# Designing a nanobody against endodeoxyribonuclease RusA

Target, bacterial endodeoxyribonuclease RusA: MRNFIFEIDPVAKPRMVRSDKWKKRHVTDHYWAFKDLFRLQANKYGLKTLPDSIEYLIFVIPMPESWSQKKKVAYEGKPHKQRPDLDNFTKSFFDCLCEEDDSYIWQIRNLSKMWGYTGKILIGTND

Starting nanobody, numbered sequentially along the chain: QVQLVESGGGLVQPGRSLRLSCAASGYDISSTTMAWYRQAPGKQRELVASITGSGSTVYADSVKGRFTISRDNGKNTVYLQMNSLKPEDTAVYYCNVPLKGYWGQGTQVTVSS

Folding the sequences together gives this model.
Amino acid sequence: MRNFIFEIDPVAKPRMVRSDKWKKRHVTDHYWAFKDLFRLQANKYGLKTLPDSIEYLIFVIPMPESWSQKKKVAYEGKPHKQRPDLDNFTKSFFDCLCEEDDSYIWQIRNLSKMWGYTGKILIGTND
Amino acid sequence: QVQLVESGGGLVQPGRSLRLSCAASGYDISSTTMAWYRQAPGKQRELVASITGSGSTVYADSVKGRFTISRDNGKNTVYLQMNSLKPEDTAVYYCNVPLKGYWGQGTQVTVSS
Repeated sequence: MRNFIFEIDPVAKPRMVRSDKWKKRHVTDHYWAFKDLFRLQANKYGLKTLPDSIEYLIFVIPMPESWSQKKKVAYEGKPHKQRPDLDNFTKSFFDCLCEEDDSYIWQIRNLSKMWGYTGKILIGTND
Repeated sequence: QVQLVESGGGLVQPGRSLRLSCAASGYDISSTTMAWYRQAPGKQRELVASITGSGSTVYADSVKGRFTISRDNGKNTVYLQMNSLKPEDTAVYYCNVPLKGYWGQGTQVTVSS
């Protein structure tokens, strides 16, 4: 089992809106920056391609700065039950490492998102 | 209003060094990921280096071992030390806060004999 910790705020794959050029430009730049950062860390770890089965893929979403310390203590490690959707985080992850083809991936055993003090993506593989 | 101002660019001979600075105002960089990008004429922009809030650094293969990103939180400033410069390092260098979309105006680095 290889374990990877990416120190990065997860970014969900954005919806493409053809008629909103301002929204498209802003969102596209943010999403490309996320992919750049993720891929540079993956290269450092020697993670170029995903195996066909993933033991865990966990998105740790940073808690809002506006939350009180009491609230942050209570929510650390708890499920993130709001937008963006889990599947959009998963799509952004696959765009980083499986841009051409992800059809060979047949299993993710633990796919989740949760609150944390800092943003992270946690990946466990069985190879 | 967030402002990132790069400085330290210039014209240098191959093999020499430059140190770029990026002073941030209106945004506290101490806990966020900062990055340097570069863009050469006719090419897409390229992520050169990044530094996380915890101080972890990552580099593009083309600059690894020659460039060093660092941060001084007391001055709210990010640096890029560029050693052993090559002509292919010629570009406009931008600092940015990638996940907030804040960009500087860029500073030109030209490496020519």

All structures and binding outcomes here were computed, and none was measured in an experiment.

## Round 1: S54→W + Y59→R

The CDR2 mutations S54→W + Y59→R were predicted to weaken binding greatly relative to the starting design. Binder S54 had hydrogen-bonded to target E7, while binder Y59 only grazed target L40. The variant could not be placed reliably on the target. Replacing a small hydroxyl with a bulky indole may have disrupted the E7 contact, but either mutation could have been responsible.

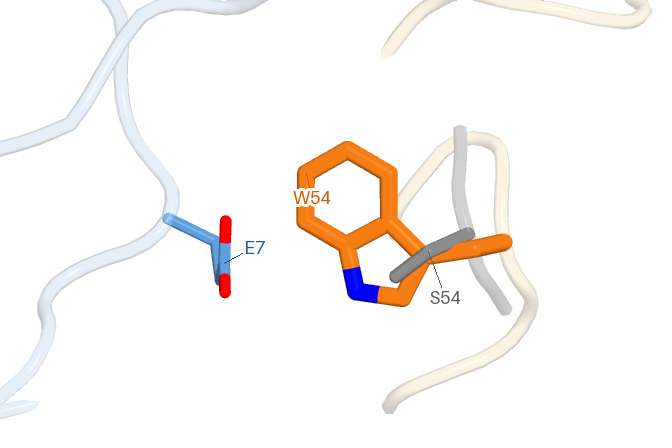
S54→W beside target E7, with the old side chain in gray, the new one in orange and target residues in blue. The close-ups each come from a single predicted structure, whose polar contacts are dashed; the text counts only contacts that most of the models share.

## Round 2: L99→I

With L99→I in CDR3, the modelled interaction became much weaker. Binder L99 had rested against target D9, H30, F34 and L37, and its backbone had hydrogen-bonded to H30. Isoleucine gave no dependable binding arrangement. It is just as large as leucine but branches at the β-carbon, so shape near the backbone probably mattered.

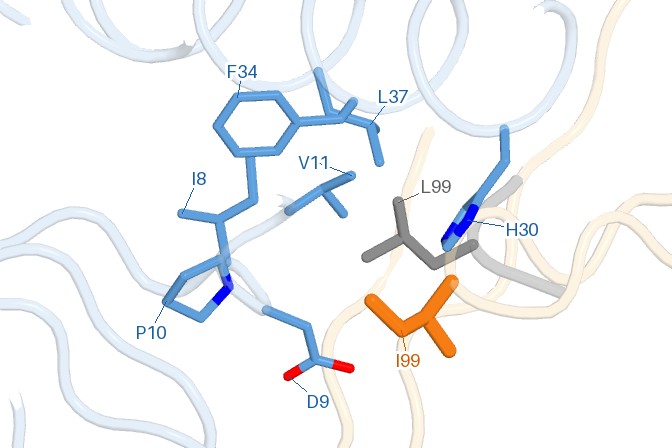
L99→I among target D9, H30, F34 and L37.

## Round 3: P98→S + L99→I

P98→S + L99→I was inferior to the starting design by the score. Binder P98, whose ring restrains the CDR3 backbone, had packed against target L37. As with isoleucine alone, the placement of the nanobody was uncertain, so contacts could not explain why this loss was smaller. The starting design was kept.

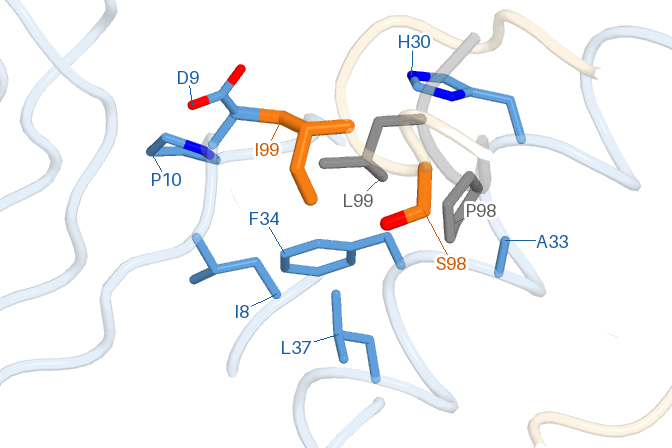
P98→S + L99→I near target D9, H30, A33, F34 and L37.

## Round 4: L99→R

L99→R was predicted to strengthen binding. The binder's arginine gave up leucine's packing around target H30, F34 and L37 and formed salt bridges with target D9 and E65. A long, positively charged side chain, unbranched near the backbone, apparently suited these acidic loop residues. This variant became the best design so far.

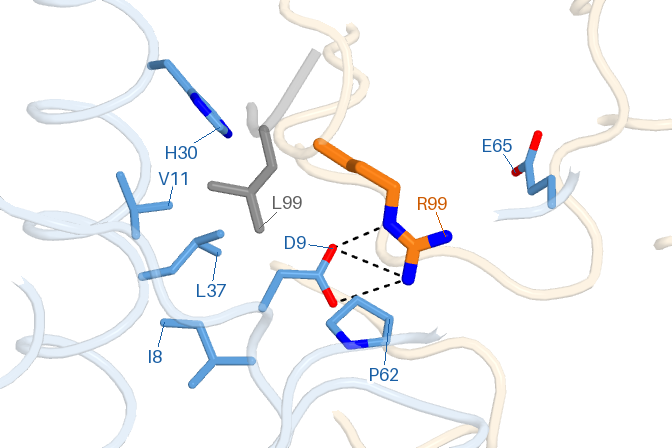
L99→R with target D9, H30, L37 and E65.

## Round 5: T57→P + R99→L

Combining T57→P in CDR2 with the reversion R99→L left predicted binding about the same. Binder L99 traded the salt bridges for packing on target D9, H30, A33, F34 and L37. Binder T57 had made a backbone hydrogen bond to target K44, which proline only brushed. Since leucine had been inferior to arginine, proline may have offset the reversion. The pair was not kept.

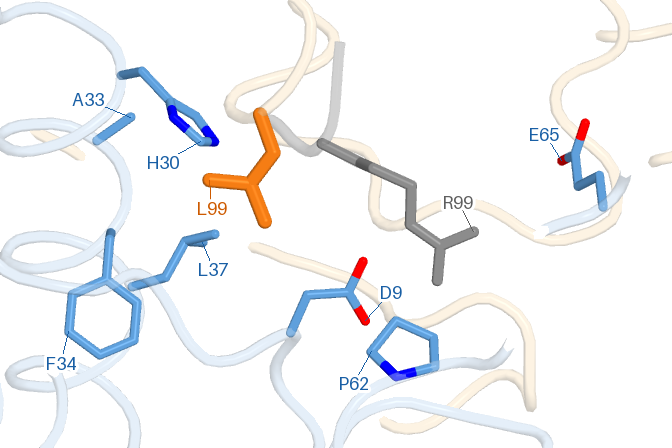
R99→L among target D9, H30, A33, F34, L37 and E65.

## Round 6: Y27→R + T52→Y

Y27→R + T52→Y was predicted to destabilize the complex severely. In CDR1, binder Y27 had lightly touched target E65, and in CDR2, binder T52 had hydrogen-bonded to target E7. No trustworthy arrangement emerged for the variant. Tyrosine may have been too large to replace threonine, although the two mutations could not be judged separately here.

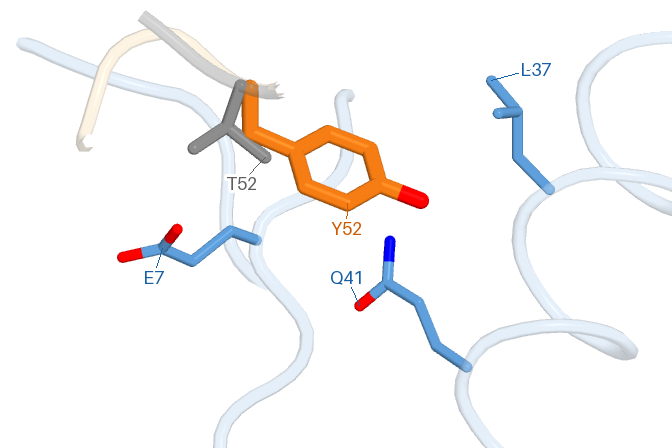
T52→Y laid onto the earlier design's pose, near target E7, L37 and Q41.

## Round 7: T57→V

T57→V made no appreciable difference to the modelled interaction. Binder V57 retained the backbone hydrogen bond to target K44. Valine resembles threonine in shape but lacks its hydroxyl, which therefore seemed to contribute little. Threonine stayed.

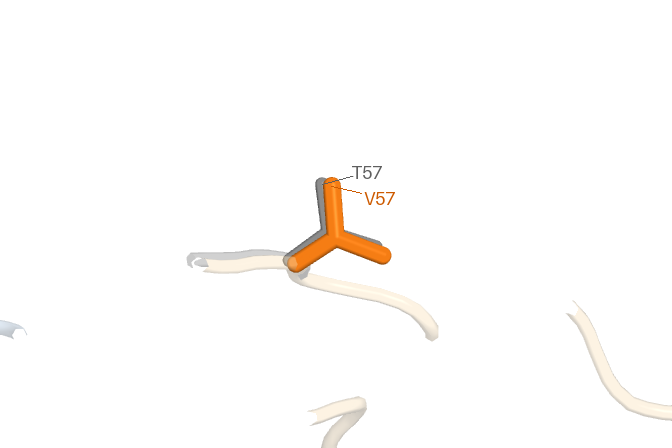
T57→V, with no target residue close enough to be drawn.

## Round 8: T33→M

By the score, T33→M in CDR1 was level with the best design so far. The longer methionine packed against target L37, which threonine had scarcely reached in that design. Binder Y27 and R99 also gained packing on target E65 and P62, respectively. However, binder framework residue Y37 lost its hydrogen bond and packing with target D36. These changes may have cancelled out, and methionine was not adopted.

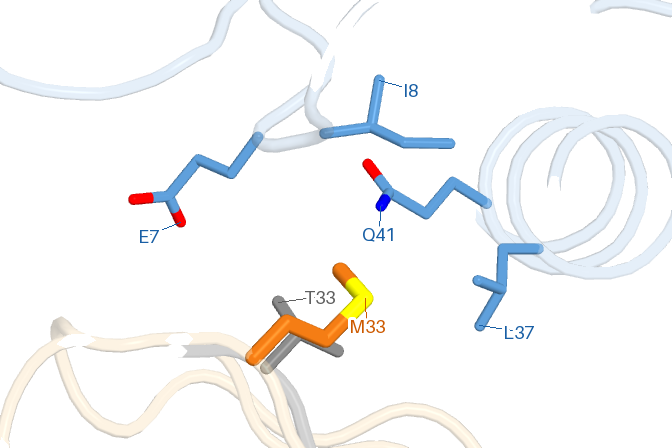
T33→M near target E7, I8, L37 and Q41.

## Round 9: T52→N

The single mutation T52→N was predicted to weaken binding sharply. Binder T52 had hydrogen-bonded to target E7, and with asparagine the nanobody had no reliable placement. Asparagine can also donate hydrogen bonds, so polarity alone was evidently insufficient. The site probably favored threonine's compact shape, a reading consistent with the tyrosine variant in round 6.

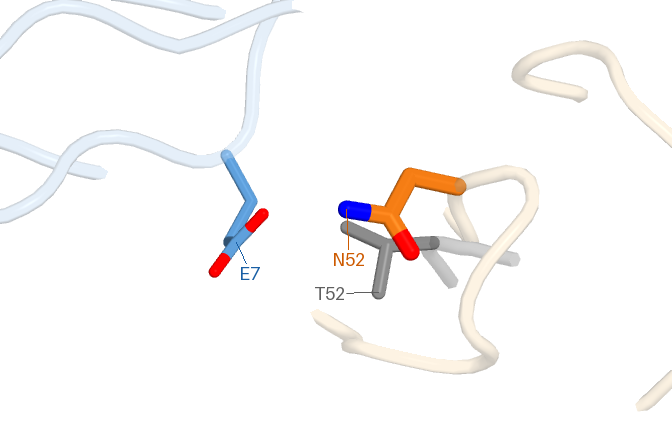
T52→N beside target E7.

## Round 10: R99→V

The modelled interaction grew far weaker with R99→V. Valine could not replace the salt bridges from binder R99 to target D9 and E65, and the complex could not be modelled with confidence. Lost charge was unlikely to be the whole reason, because leucine had been tolerated. Valine and isoleucine are both β-branched, suggesting that this shape fitted position 99 poorly.

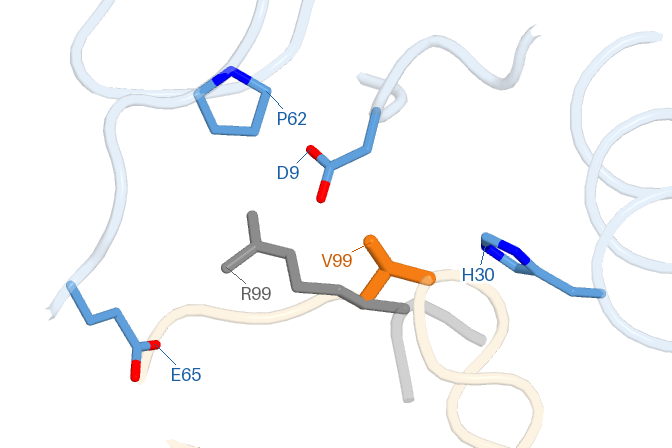
R99→V with target D9, H30, P62 and E65.

## Round 11: T57→P

On its own, T57→P was predicted to stabilize the complex. The contacts did not explain the gain: binder P57 lost the backbone hydrogen bond to target K44 and made only glancing contact with it. Proline restricts backbone rotation and may have held CDR2 in a favorable shape, which would also fit the apparent compensation in round 5. The best design so far now carried P57 and R99.

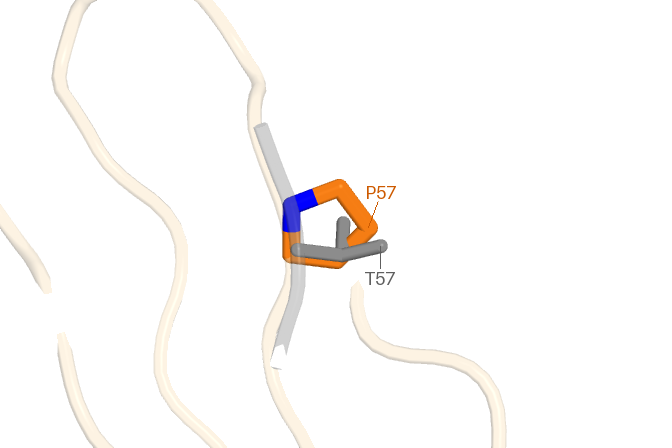
T57→P, with no target residue near enough to appear.

## Round 12: P57→R + V58→L

P57→R + V58→L proved markedly inferior by the score, although the contacts changed little. Binder R57 still just skimmed target K44, binder L58 packed on target L40, Q41 and K44 as valine had, and binder R99 gained packing on target P62. Loss of proline's rigidity, positive charge near K44 or extra bulk at position 58 might each have contributed.

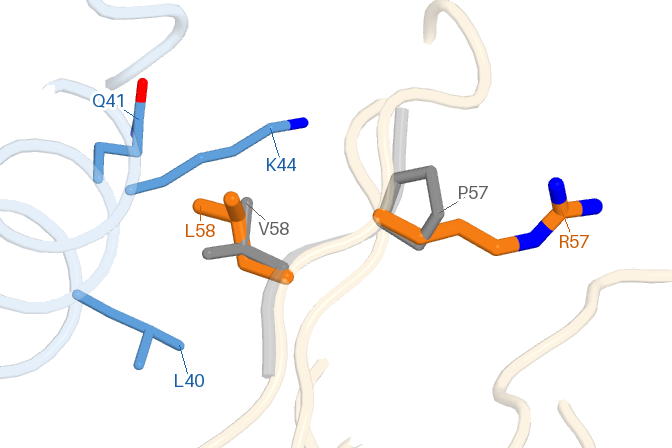
P57→R + V58→L beside target L40, Q41 and K44.

## Round 13: S31→N

Predicted binding was essentially unchanged by S31→N in CDR1. Binder S31 had only grazed target E65, and asparagine made no persistent contact with the target. This peripheral position seemed to matter little, and serine was retained.

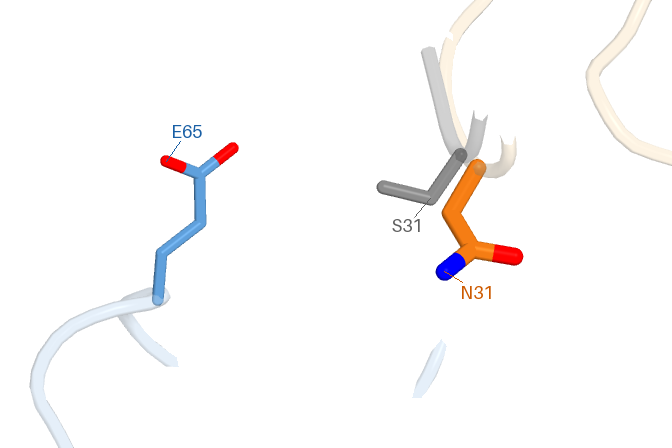
S31→N near target E65.

## Round 14: S54→T + Y59→D

S54→T + Y59→D neither stabilized nor destabilized the modelled complex noticeably. Binder T54, which also carries a hydroxyl, preserved the hydrogen bond to target E7. Binder D59 remained in marginal contact with target L40, and binder V58 lost its packing on target Q41 without evident cost. Neither mutation was carried forward.

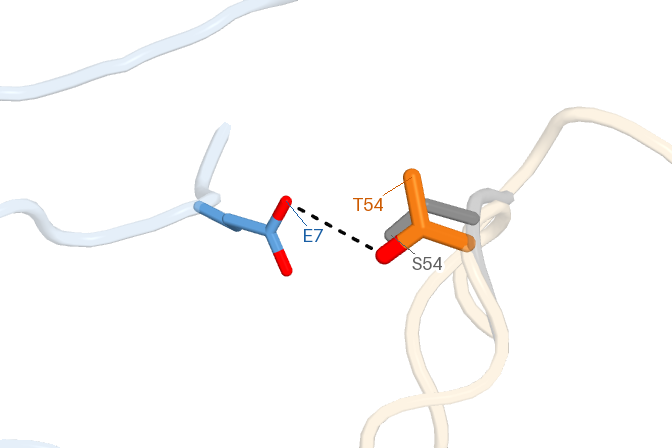
S54→T beside target E7.

## Round 15: Y27→R

Y27→R alone was predicted to weaken binding substantially. Although arginine might seem a natural partner for target E65, which binder Y27 had lightly touched, it made no lasting target contact. Binder R99 also lost its salt bridge to E65 while gaining packing on target D9. These small shifts did not fully explain so large a loss, and the aromatic ring may have helped support CDR1. This mutation could thus have contributed to the outcome of round 6.

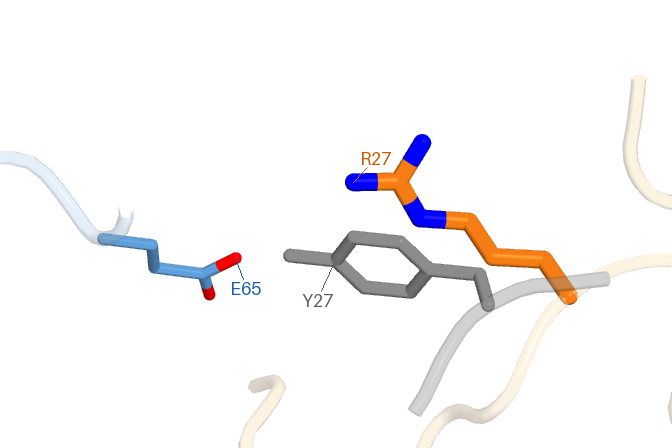
Y27→R near target E65.

## Round 16: Y59→H

With Y59→H, the modelled interaction stayed about as strong as before. Histidine, like tyrosine, lay at the fringe of target L40, and binder V58 again lost its packing on target Q41. Together with the aspartate variant, this suggested that binder position 59 contributed little directly. Tyrosine remained.

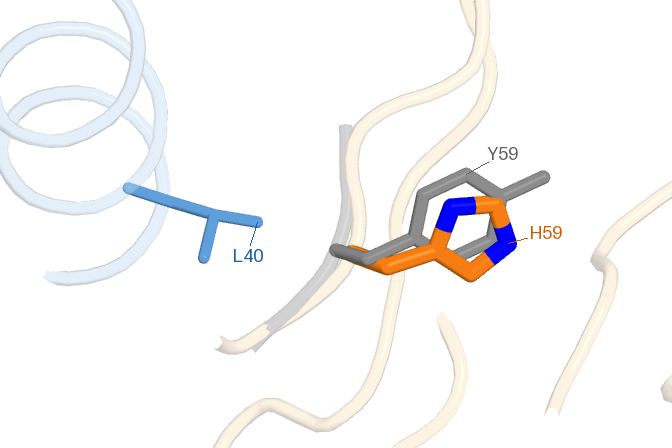
Y59→H near target L40.

## Round 17: S56→N + V58→A

The CDR2 pair S56→N + V58→A was predicted to strengthen binding and became the best design so far. Binder S56 had hardly reached target E7 and K44, whereas N56 hydrogen-bonded to both and to target Y45. Its amide can both donate and accept hydrogen bonds, which suits such mixed partners. Binder A58 kept the packing on target L40 but gave up Q41 and K44.

Elsewhere, binder T52 gained packing on target E7, binder P57 gained a backbone hydrogen bond to target K44, and binder R99 lost its salt bridge to target E65. The smaller alanine may have let CDR2 settle closer, but neither mutation was tried alone.

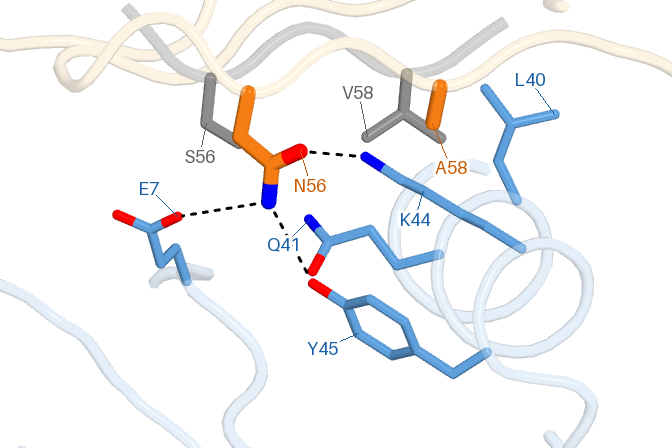
S56→N + V58→A among target E7, L40, Q41, K44 and Y45.

## Round 18: Y27→F + S54→K

Y27→F + S54→K was predicted to destabilize the complex. Binder F27 lost tyrosine's faint contact with target E65. Binder K54 replaced serine's hydrogen bond to target E7 with packing and a salt bridge, and binder T52 gained a hydrogen bond to E7. However, the new lysine also lay close to target K120. Repulsion between these like charges may have outweighed the gains, though the loss of the tyrosine hydroxyl could also have mattered.

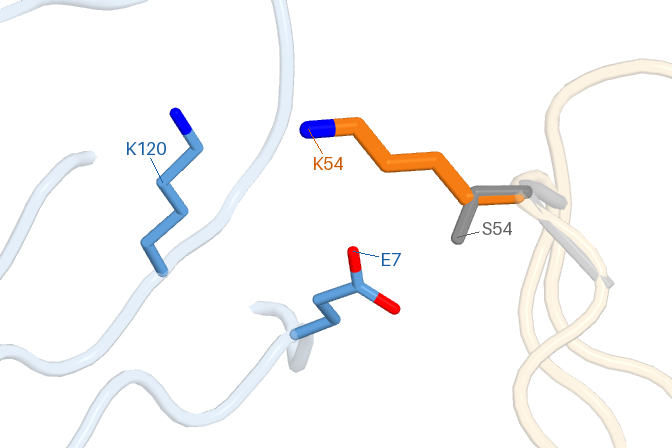
S54→K with target E7 and K120.

## Round 19: T33→K + S50→F

The modelled interaction became much weaker with T33→K + S50→F. Binder K33 exchanged packing on target L37 for packing on target E7 and I8 and a salt bridge to target D9. In CDR2, binder F50 packed on target L37 and Q41, where serine had only brushed L37 and L40.

Binder R99 lost its salt bridge to D9, instead packing on target P62 and hydrogen-bonding to the backbone of target M63. Binder Y27 gained a hydrogen bond to target E65, while binder Y37 lost its bond to target D36. Lysine may have competed with R99 for D9, or the two larger side chains may have crowded the interface. Both mutations were dropped.

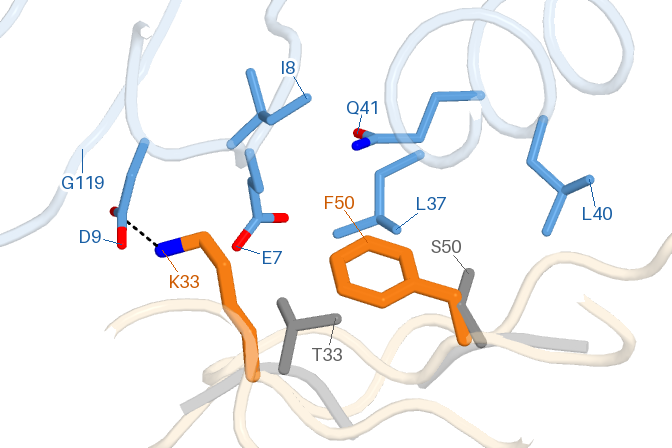
T33→K + S50→F near target E7, I8, D9, L37 and Q41.

## The best design

The design from round 17 was the best overall, carrying S56→N + T57→P + V58→A + L99→R. It was predicted to bind far more strongly than the starting nanobody, and its interface was modelled with confidence.

Final sequence: QVQLVESGGGLVQPGRSLRLSCAASGYDISSTTMAWYRQAPGKQRELVASITGSGNPAYADSVKGRFTISRDNGKNTVYLQMNSLKPEDTAVYYCNVPRKGYWGQGTQVTVSS

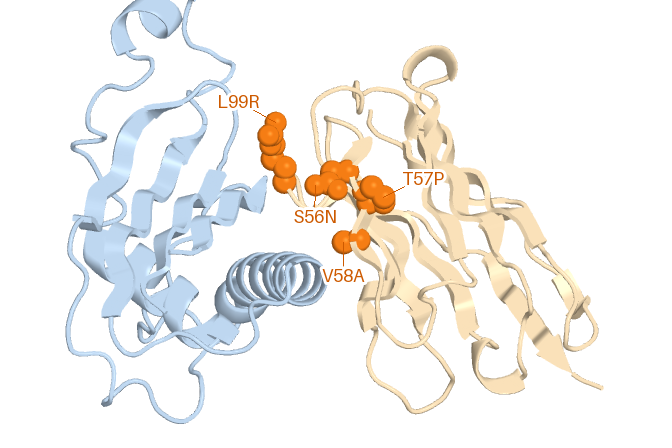
The whole final complex, with the target in pale blue, the binder in pale orange and the side chains that differ from the start as orange spheres.

## What the target wants from a binder

The predictions favored compact polar side chains around target E7: threonine at binder position 52, serine or threonine at 54, and asparagine at 56, which also reached target K44 and Y45. They favored proline at binder position 57 and, together with N56, alanine at 58 against target L40. At binder position 99 they preferred arginine, paired with target D9. Its second salt bridge, to target E65, appeared dispensable.

The rest of the modelled interface lay along the target helix. Binder T33 and P98 packed on target L37, and binder L47 on target D36, L37 and L40. Binder Y37 and D61 hydrogen-bonded to target D36 and N43, respectively. These three framework residues were never varied, while binder positions 31 and 59 tolerated some change.

The predictions disfavored β-branched residues at binder position 99, asparagine at 52 and arginine at 27. Large or positively charged replacements around CDR2 also fared poorly, though only in pairs of mutations. A new salt bridge was not enough when it came with a nearby like charge or with the loss of an existing bridge.